# Mutating a nanobody against a Ruminococcus helix-turn-helix protein

The target was a DNA-binding helix-turn-helix protein from Ruminococcus.

Target sequence: MTDKYKYPNIEAERVRHNMSQDDLSKKLGTGRKTYYNWLDTGNIPVPALMSLAEMFDCSVDYLLGKTRNPAPYPKV

Starting nanobody, numbered sequentially along the chain: QVQLQESGGGLVQPGGSLRLSCAASGDISSIILLGWYRQSPGKQRELVATITSNDVPNHVYSVKGRFTISRENAKNAWYLQMNSLKPEDTGVYYCHAYSDDRTHSWGQGTQVTVSS

Folding the sequences together gives this model.
Amino acid sequence: MTDKYKYPNIEAERVRHNMSQDDLSKKLGTGRKTYYNWLDTGNIPVPALMSLAEMFDCSVDYLLGKTRNPAPYPKV
Amino acid sequence: QVQLQESGGGLVQPGGSLRLSCAASGDISSIILLGWYRQSPGKQRELVATITSNDVPNHVYSVKGRFTISRENAKNAWYLQMNSLKPEDTGVYYCHAYSDDRTHSWGQGTQVTVSS
Repeated sequence: MTDKYKYPNIEAERVRHNMSQDDLSKKLGTGRKTYYNWLDTGNIPVPALMSLAEMFDCSVDYLLGKTRNPAPYPKV
Repeated sequence: QVQLQESGGGLVQPGGSLRLSCAASGDISSIILLGWYRQSPGKQRELVATITSNDVPNHVYSVKGRFTISRENAKNAWYLQMNSLKPEDTGVYYCHAYSDDRTHSWGQGTQVTVSS
């Protein structure tokens, strides 16, 4: 393999929203090292995924790489 | 590897329009985000607009309503339609691709000059 992180779409959304990894980590209520570990291991907490989906206005499936379509879920 | 080539820059009067084009070649199936950046003299390169592989655009506030990013999948080409151009839009415009291996690819840049 490669040195790819588990979730390239999370990093793509961070980049297109012009955010540093430190900026995003702070908005998620965590540290940059923890954020890196989530991407490295794939073990991201559900609350963090939900926060990312809301912040980037996209679906969790897109953030996890299950689809190329970022369309958000209908809001409840 | 992804190779990008810009075209469409030039000299235009304030209020005028230009359409920039970016042609991509190489491993284009790996591209997940395409953007346009610009660099004005003496400043850092700054983001202008992005579009995802599923055609979701985003524009920075300073160009919203004036610039439109779009893409044409059949031609592996992406465009920046620039309307109502202002002198502060002057700079070198670069197309950009972000790939699923976190690789960034850049074009060589095309000059846009807005001057009366």

All structures and effects described here were computed, with predictions judged at the binding interface, and none was measured.

## Trial 1: I to V at position 32, T to D at 52, T to R at 103

With the parent sequence as the baseline, these mutations lowered predicted affinity. The binder's I32 in CDR1 had rested on the target's helical P8 and A12, T52 in CDR2 had met target R16, and T103 in CDR3 had no stable partner. The mutant could not be placed reliably. Valine may have underfilled the hydrophobic contact, but any of the three changes could have been responsible.

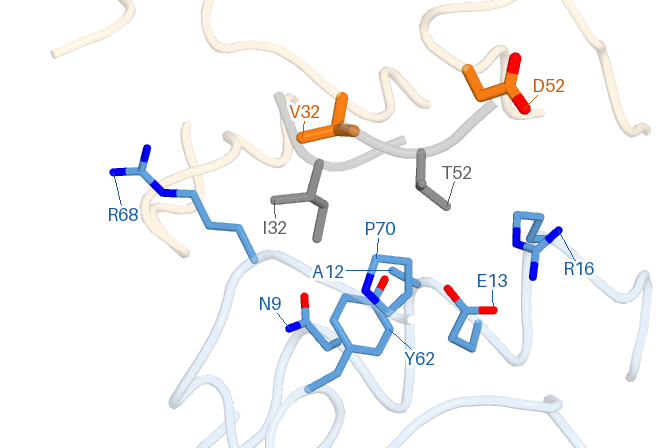
I to V at position 32 and T to D at 52 near target A12 and R16, with old side chains gray, new ones orange and target residues blue. In every panel, a dashed line is a polar contact in that particular model; the text goes by what most predictions agree on, which may be fewer bonds.

## Trial 2: I to Q at position 32, V to R at 56

This pair seemed to diminish predicted affinity, and the binding mode became uncertain. Glutamine put a polar group where isoleucine had covered target P8 and A12. In CDR2, V56 had touched target P70 and hydrogen-bonded through its backbone to target R16, so arginine there may have brought like charges together.

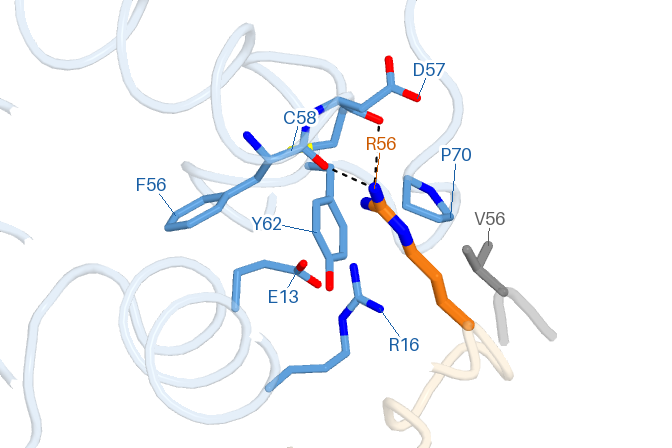
V to R at position 56, with target E13, R16, Y62 and P70.

## Trial 3: L to P at position 33, T to R at 50, R to L at 102

When the binder carried these mutations, its predicted affinity fell, and no dependable complex emerged. Binder L33 had lain against target V15 and R16, T50 had hydrogen-bonded to that same arginine, and R102 had leaned on target Y5. Proline could have distorted CDR1, and R50 could have repelled target R16.

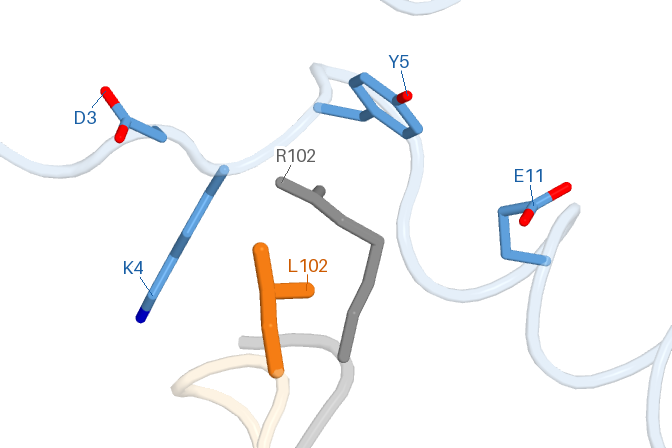
R to L at position 102, overlaid on the parent's pose, with target K4, Y5 and E11.

## Trial 4: S to D at position 29, R to F at 102

This variant was predicted to bind about as well as the parent sequence. Binder S29 had lacked a consistent contact, whereas D29 made a backbone hydrogen bond to target R68. F102 kept the contact with target Y5 and spread onto Y7, P8 and E11.

Elsewhere, binder L47 reached target N18, and binder N58 bonded to the backbone of target R16. However, binder D100 lost its salt bridge to target K4, and binder V56 left target P70. Gains and losses apparently cancelled, and the parent was kept.

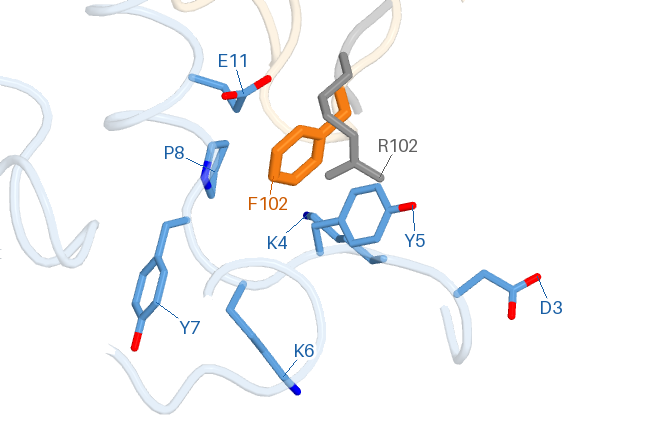
R to F at position 102, with target Y5, Y7, P8 and E11.

## Trial 5: S to L at position 29, T to A at 50

The predicted affinity conferred by this pair trailed that of the parent sequence, with no trustworthy pose. Binder S29 had no regular contact to lose, while alanine removed the hydroxyl from T50, a hydrogen-bond partner of target R16. That made position 50 the likelier cause, though it was not tested alone.

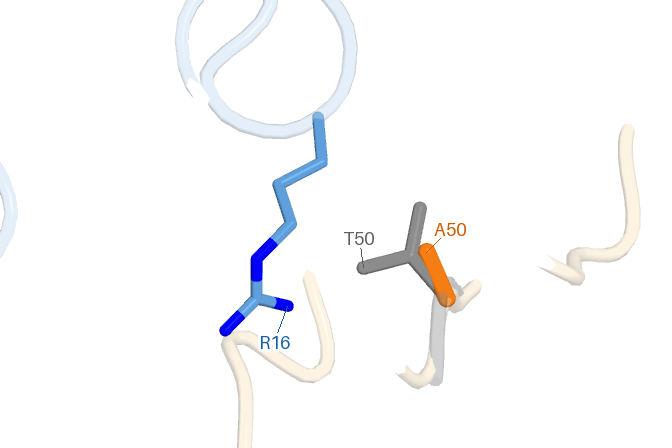
T to A at position 50, overlaid on the parent's pose, with target R16.

## Trial 6: S to D at position 53

Predicted affinity for this variant went down. Binder S53 in CDR2 had not engaged the target consistently, yet aspartate left the docking unresolved. The contacts did not explain why.

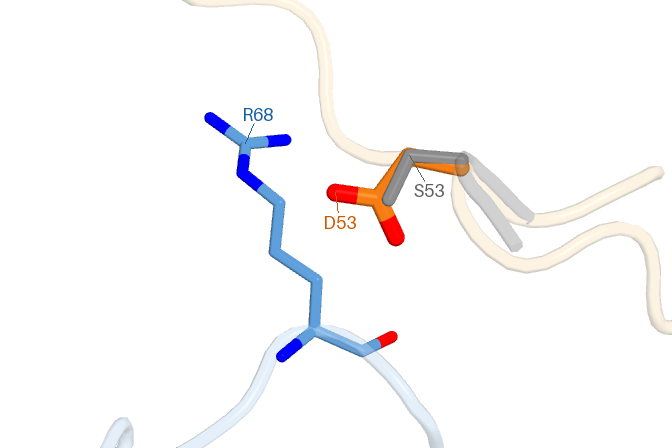
S to D at position 53, overlaid on the parent's pose, with target R68.

## Trial 7: I to V at position 32, L to V at 33, S to W at 53

Relative to the parent sequence, these mutations reduced predicted affinity and gave no reliable arrangement. The valines shortened the binder side chains covering target P8, A12, V15 and R16, which may have loosened the fit. Tryptophan also added considerable bulk at a position that had no lasting contact.

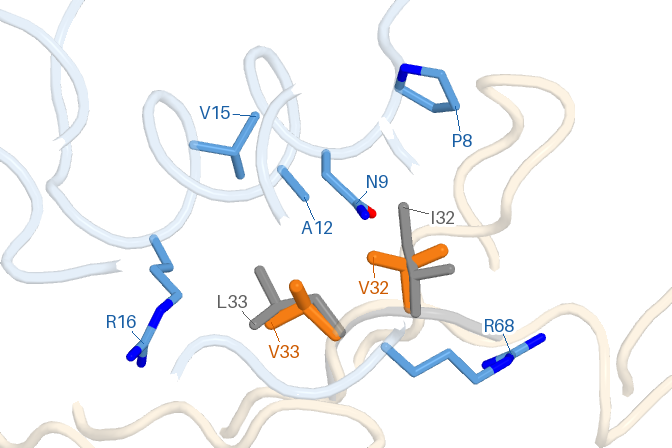
I to V at position 32 and L to V at 33, overlaid on the parent's pose, with target P8, A12, V15 and R16.

## Trial 8: S to K at position 53, D to L at 101

These mutations appeared to weaken predicted binding, leaving the complex poorly defined. Neither original binder residue had held a stable target contact, so the cause was unclear. Acidic, aromatic and basic replacements for S53 had now all appeared in weaker designs, hinting that serine mattered to the loop's shape.

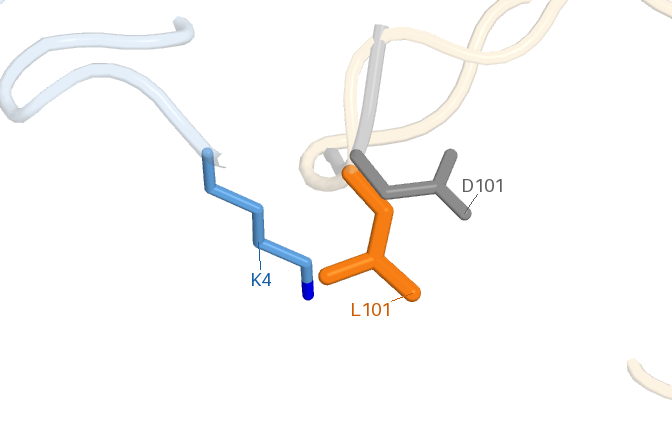
D to L at position 101, overlaid on the parent's pose, with target K4.

## Trial 9: S to L at position 29, S to T at 99, R to E at 102

With these mutations, predicted affinity rose sharply, and the variant became the parent sequence. Binder R102 had only rested against target Y5, but E102 hydrogen-bonded to Y5 and Q21 and formed a salt bridge with R32. Reversing the charge plausibly suited that basic, polar patch. Binder L29 gained a backbone-to-backbone hydrogen bond with target T2, while T99, like the serine before it, had no regular partner.

The pose also shifted. Binder I32 reached target Y5, binder V56 added target Y62 and R68, and the salt bridge from binder D100 to target K4 disappeared. E102 offered the clearest explanation, but its contribution was not isolated.

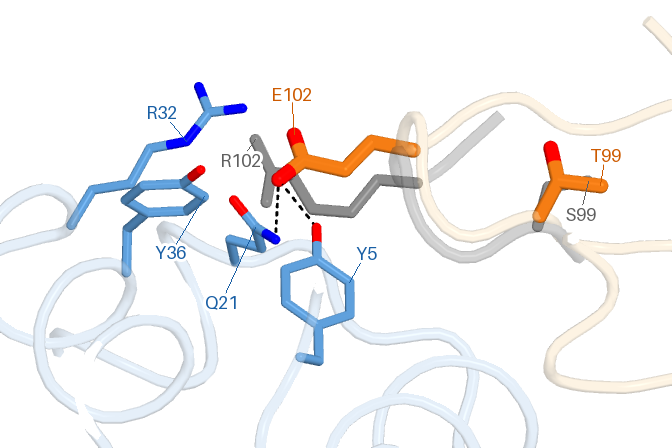
R to E at position 102 and S to T at 99, with the old binder overlaid on the new pose, near target Y5, Q21 and R32.

## Trial 10: I to D at position 32, D to E at 101

This variant was predicted to bind far less avidly than the parent sequence, and it had no credible pose. Binder I32 had nestled against target Y5, P8 and A12, whereas D101 only grazed target K4. The cost of burying a charge on that largely nonpolar surface probably outweighed the conservative change at 101.

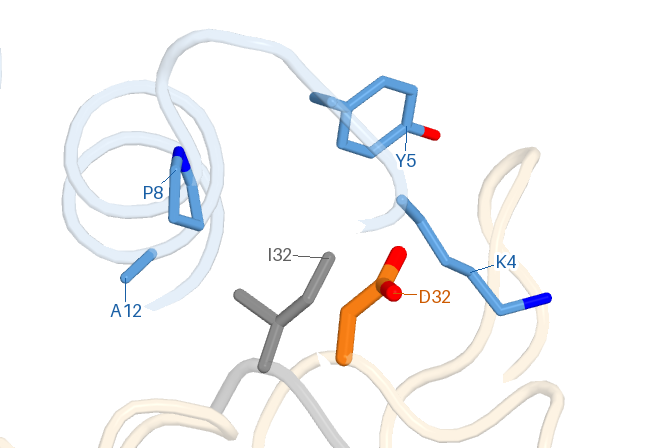
I to D at position 32, with target Y5, P8 and A12.

## Trial 11: L to D at position 29

The predicted affinity conferred by aspartate roughly equalled that of the parent sequence, which was retained. Binder L29's backbone bond with target T2 gave way to glancing contact with M1 and T2. Neither that bond nor the leucine side chain therefore seemed essential.

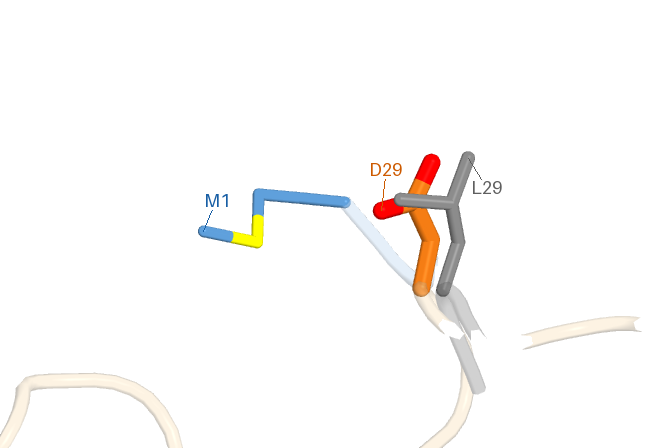
L to D at position 29, with target M1.

## Trial 12: N to L at position 58

Predicted affinity for this variant dropped steeply, and the binder could no longer be positioned with confidence. In the parent, binder N58 in CDR2 both touched and hydrogen-bonded to target R16. Leucine is similar in size but lacks the amide, so this single mutation suggested that the arginine needed a polar partner here.

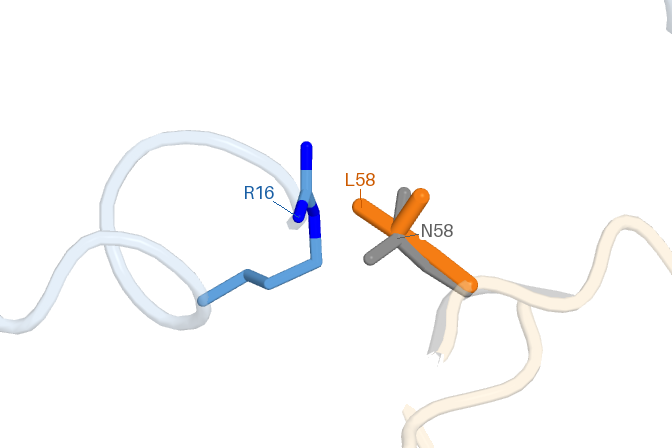
N to L at position 58, overlaid on the parent's pose, with target R16.

## Trial 13: S to Y at position 30

Against the parent sequence, tyrosine raised predicted affinity and was carried forward. Binder S30 in CDR1 had made no persistent contact, but Y30 lay against target M1 and T2. The larger ring probably helped by reaching an N-terminal surface that serine could not cover.

Binder L29 lost its backbone bond with target T2. Binder D100 also rearranged, exchanging a bond from its own backbone to target K4 for one to the backbone of K4.

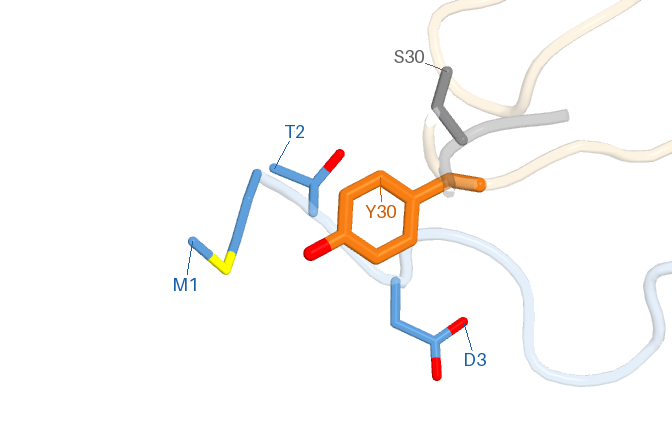
S to Y at position 30, with target M1, T2 and D3.

## Trial 14: L to W at position 33, V to Q at 56, Y to I at 98

This combination seemed to diminish predicted affinity greatly, with no convincing complex. Binder L33 had fitted against target A12, V15 and R16, where tryptophan may have been too large. Glutamine made binder position 56 polar where valine had met target Y62, R68 and P70. Isoleucine could not reproduce the hydrogen bonds from binder Y98 in CDR3 to target E11 and R14. The individual costs could not be separated.

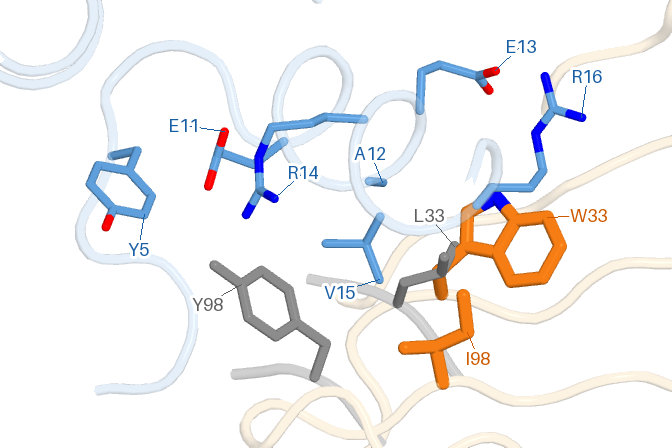
L to W at position 33 and Y to I at 98, with target E11, R14, V15 and R16.

## Trial 15: T to M at position 52, E to T at 102, H to R at 104

Once the binder carried these mutations, its predicted affinity fell heavily and its placement became doubtful. Binder T52 had only brushed target N9, A12 and Y62, E102 had hydrogen-bonded to target Y5, and H104 had rested on target V15. Threonine at 102 lacked glutamate's reach and charge, while methionine and arginine may have crowded their surroundings.

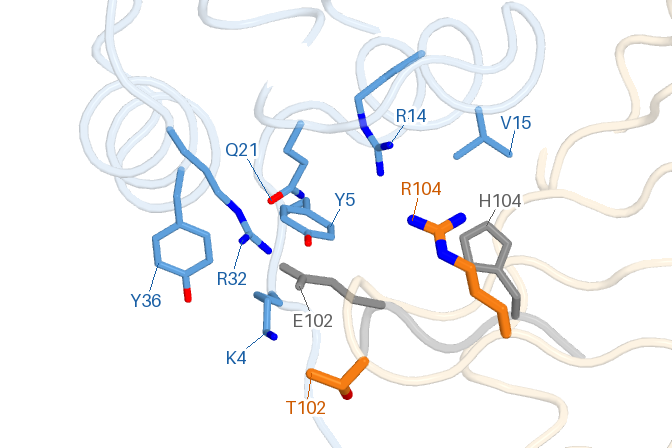
E to T at position 102 and H to R at 104, overlaid on the parent's pose, with target Y5, V15 and R32.

## Trial 16: D to N at position 55, D to S at 100

This variant was predicted to bind more avidly than the parent sequence and replaced it. Binder D55 had made a backbone hydrogen bond to target R68, which N55 only skimmed. Binder D100 had touched target K4 and Y5 and bonded to the K4 backbone. S100 stayed against Y5, bonded to it through its own backbone, and hydrogen-bonded to the backbone of target D3.

Binder Y30 also gained contact with target K4, and binder N54 bonded to target N9. A small neutral residue may have fitted better beside the acidic D3, although neither mutation was tested separately.

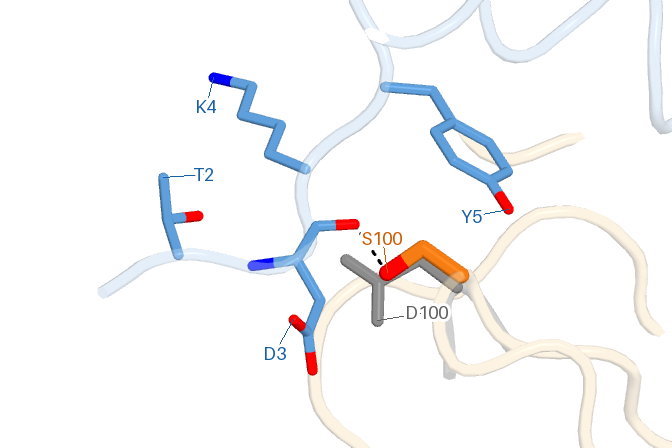
D to S at position 100, with target D3, K4 and Y5.

## Trial 17: Y to K at position 30, I to Q at 32, T to M at 50

The predicted affinity conferred by these mutations trailed far behind the parent's, and no binding mode was well supported. Binder Y30 had covered target D3 and K4, I32 had sat on target Y5, P8, E11 and A12, and T50 had touched target R16. Losing the ring, making position 32 polar and enlarging position 50 could each have disturbed the fit.

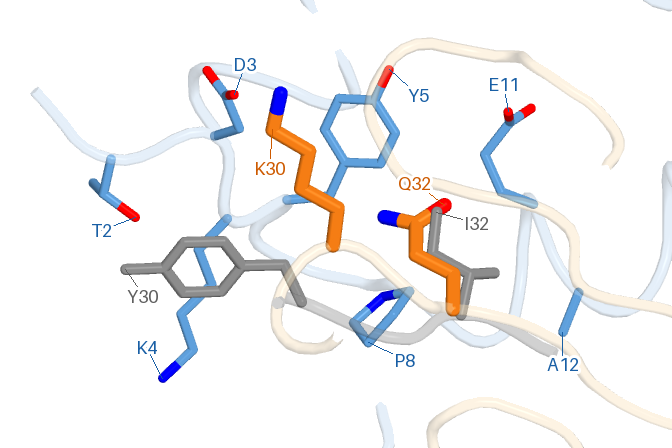
I to Q at position 32 and Y to K at 30, overlaid on the parent's pose, with target K4, Y5, P8 and A12.

## The final sequence and the target's preferences

The best design came from trial 16, with a confidently modelled interface and far stronger predicted binding than the start. It carried S to L at position 29, S to Y at 30, D to N at 55, S to T at 99, D to S at 100 and R to E at 102.

Final sequence: QVQLQESGGGLVQPGGSLRLSCAASGDILYIILLGWYRQSPGKQRELVATITSNNVPNHVYSVKGRFTISRENAKNAWYLQMNSLKPEDTGVYYCHAYTSDETHSWGQGTQVTVSS

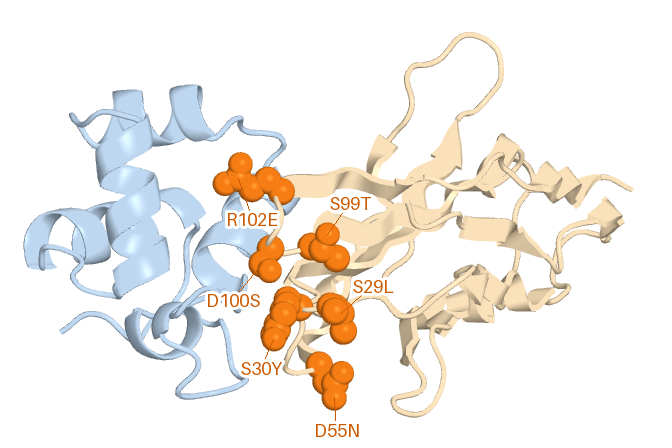
The final complex, with the target pale blue, the binder pale orange and side chains that differ from the start as orange spheres.

The predictions favored a hydrophobic center, with binder I32 and L33 on the target helix from P8 to R16, and binder V56 against target Y62, R68 and P70. Around it they favored well-placed polar groups: binder N58 and the small T50 at target R16, N54 at target N9, Y98 at target E11 and R14, and the acidic E102 at target Y5, Q21 and R32. The target's N-terminal stretch suited an aromatic residue at binder position 30 and apparently a small neutral one at 100, while position 29 accepted either leucine or aspartate.

The predictions argued against leucine at 58 and aspartate at 53, both tested alone. Evidence from combined mutations also discouraged shorter or polar residues at 32, polar or charged ones at 56, and replacing L33, T50 or Y98.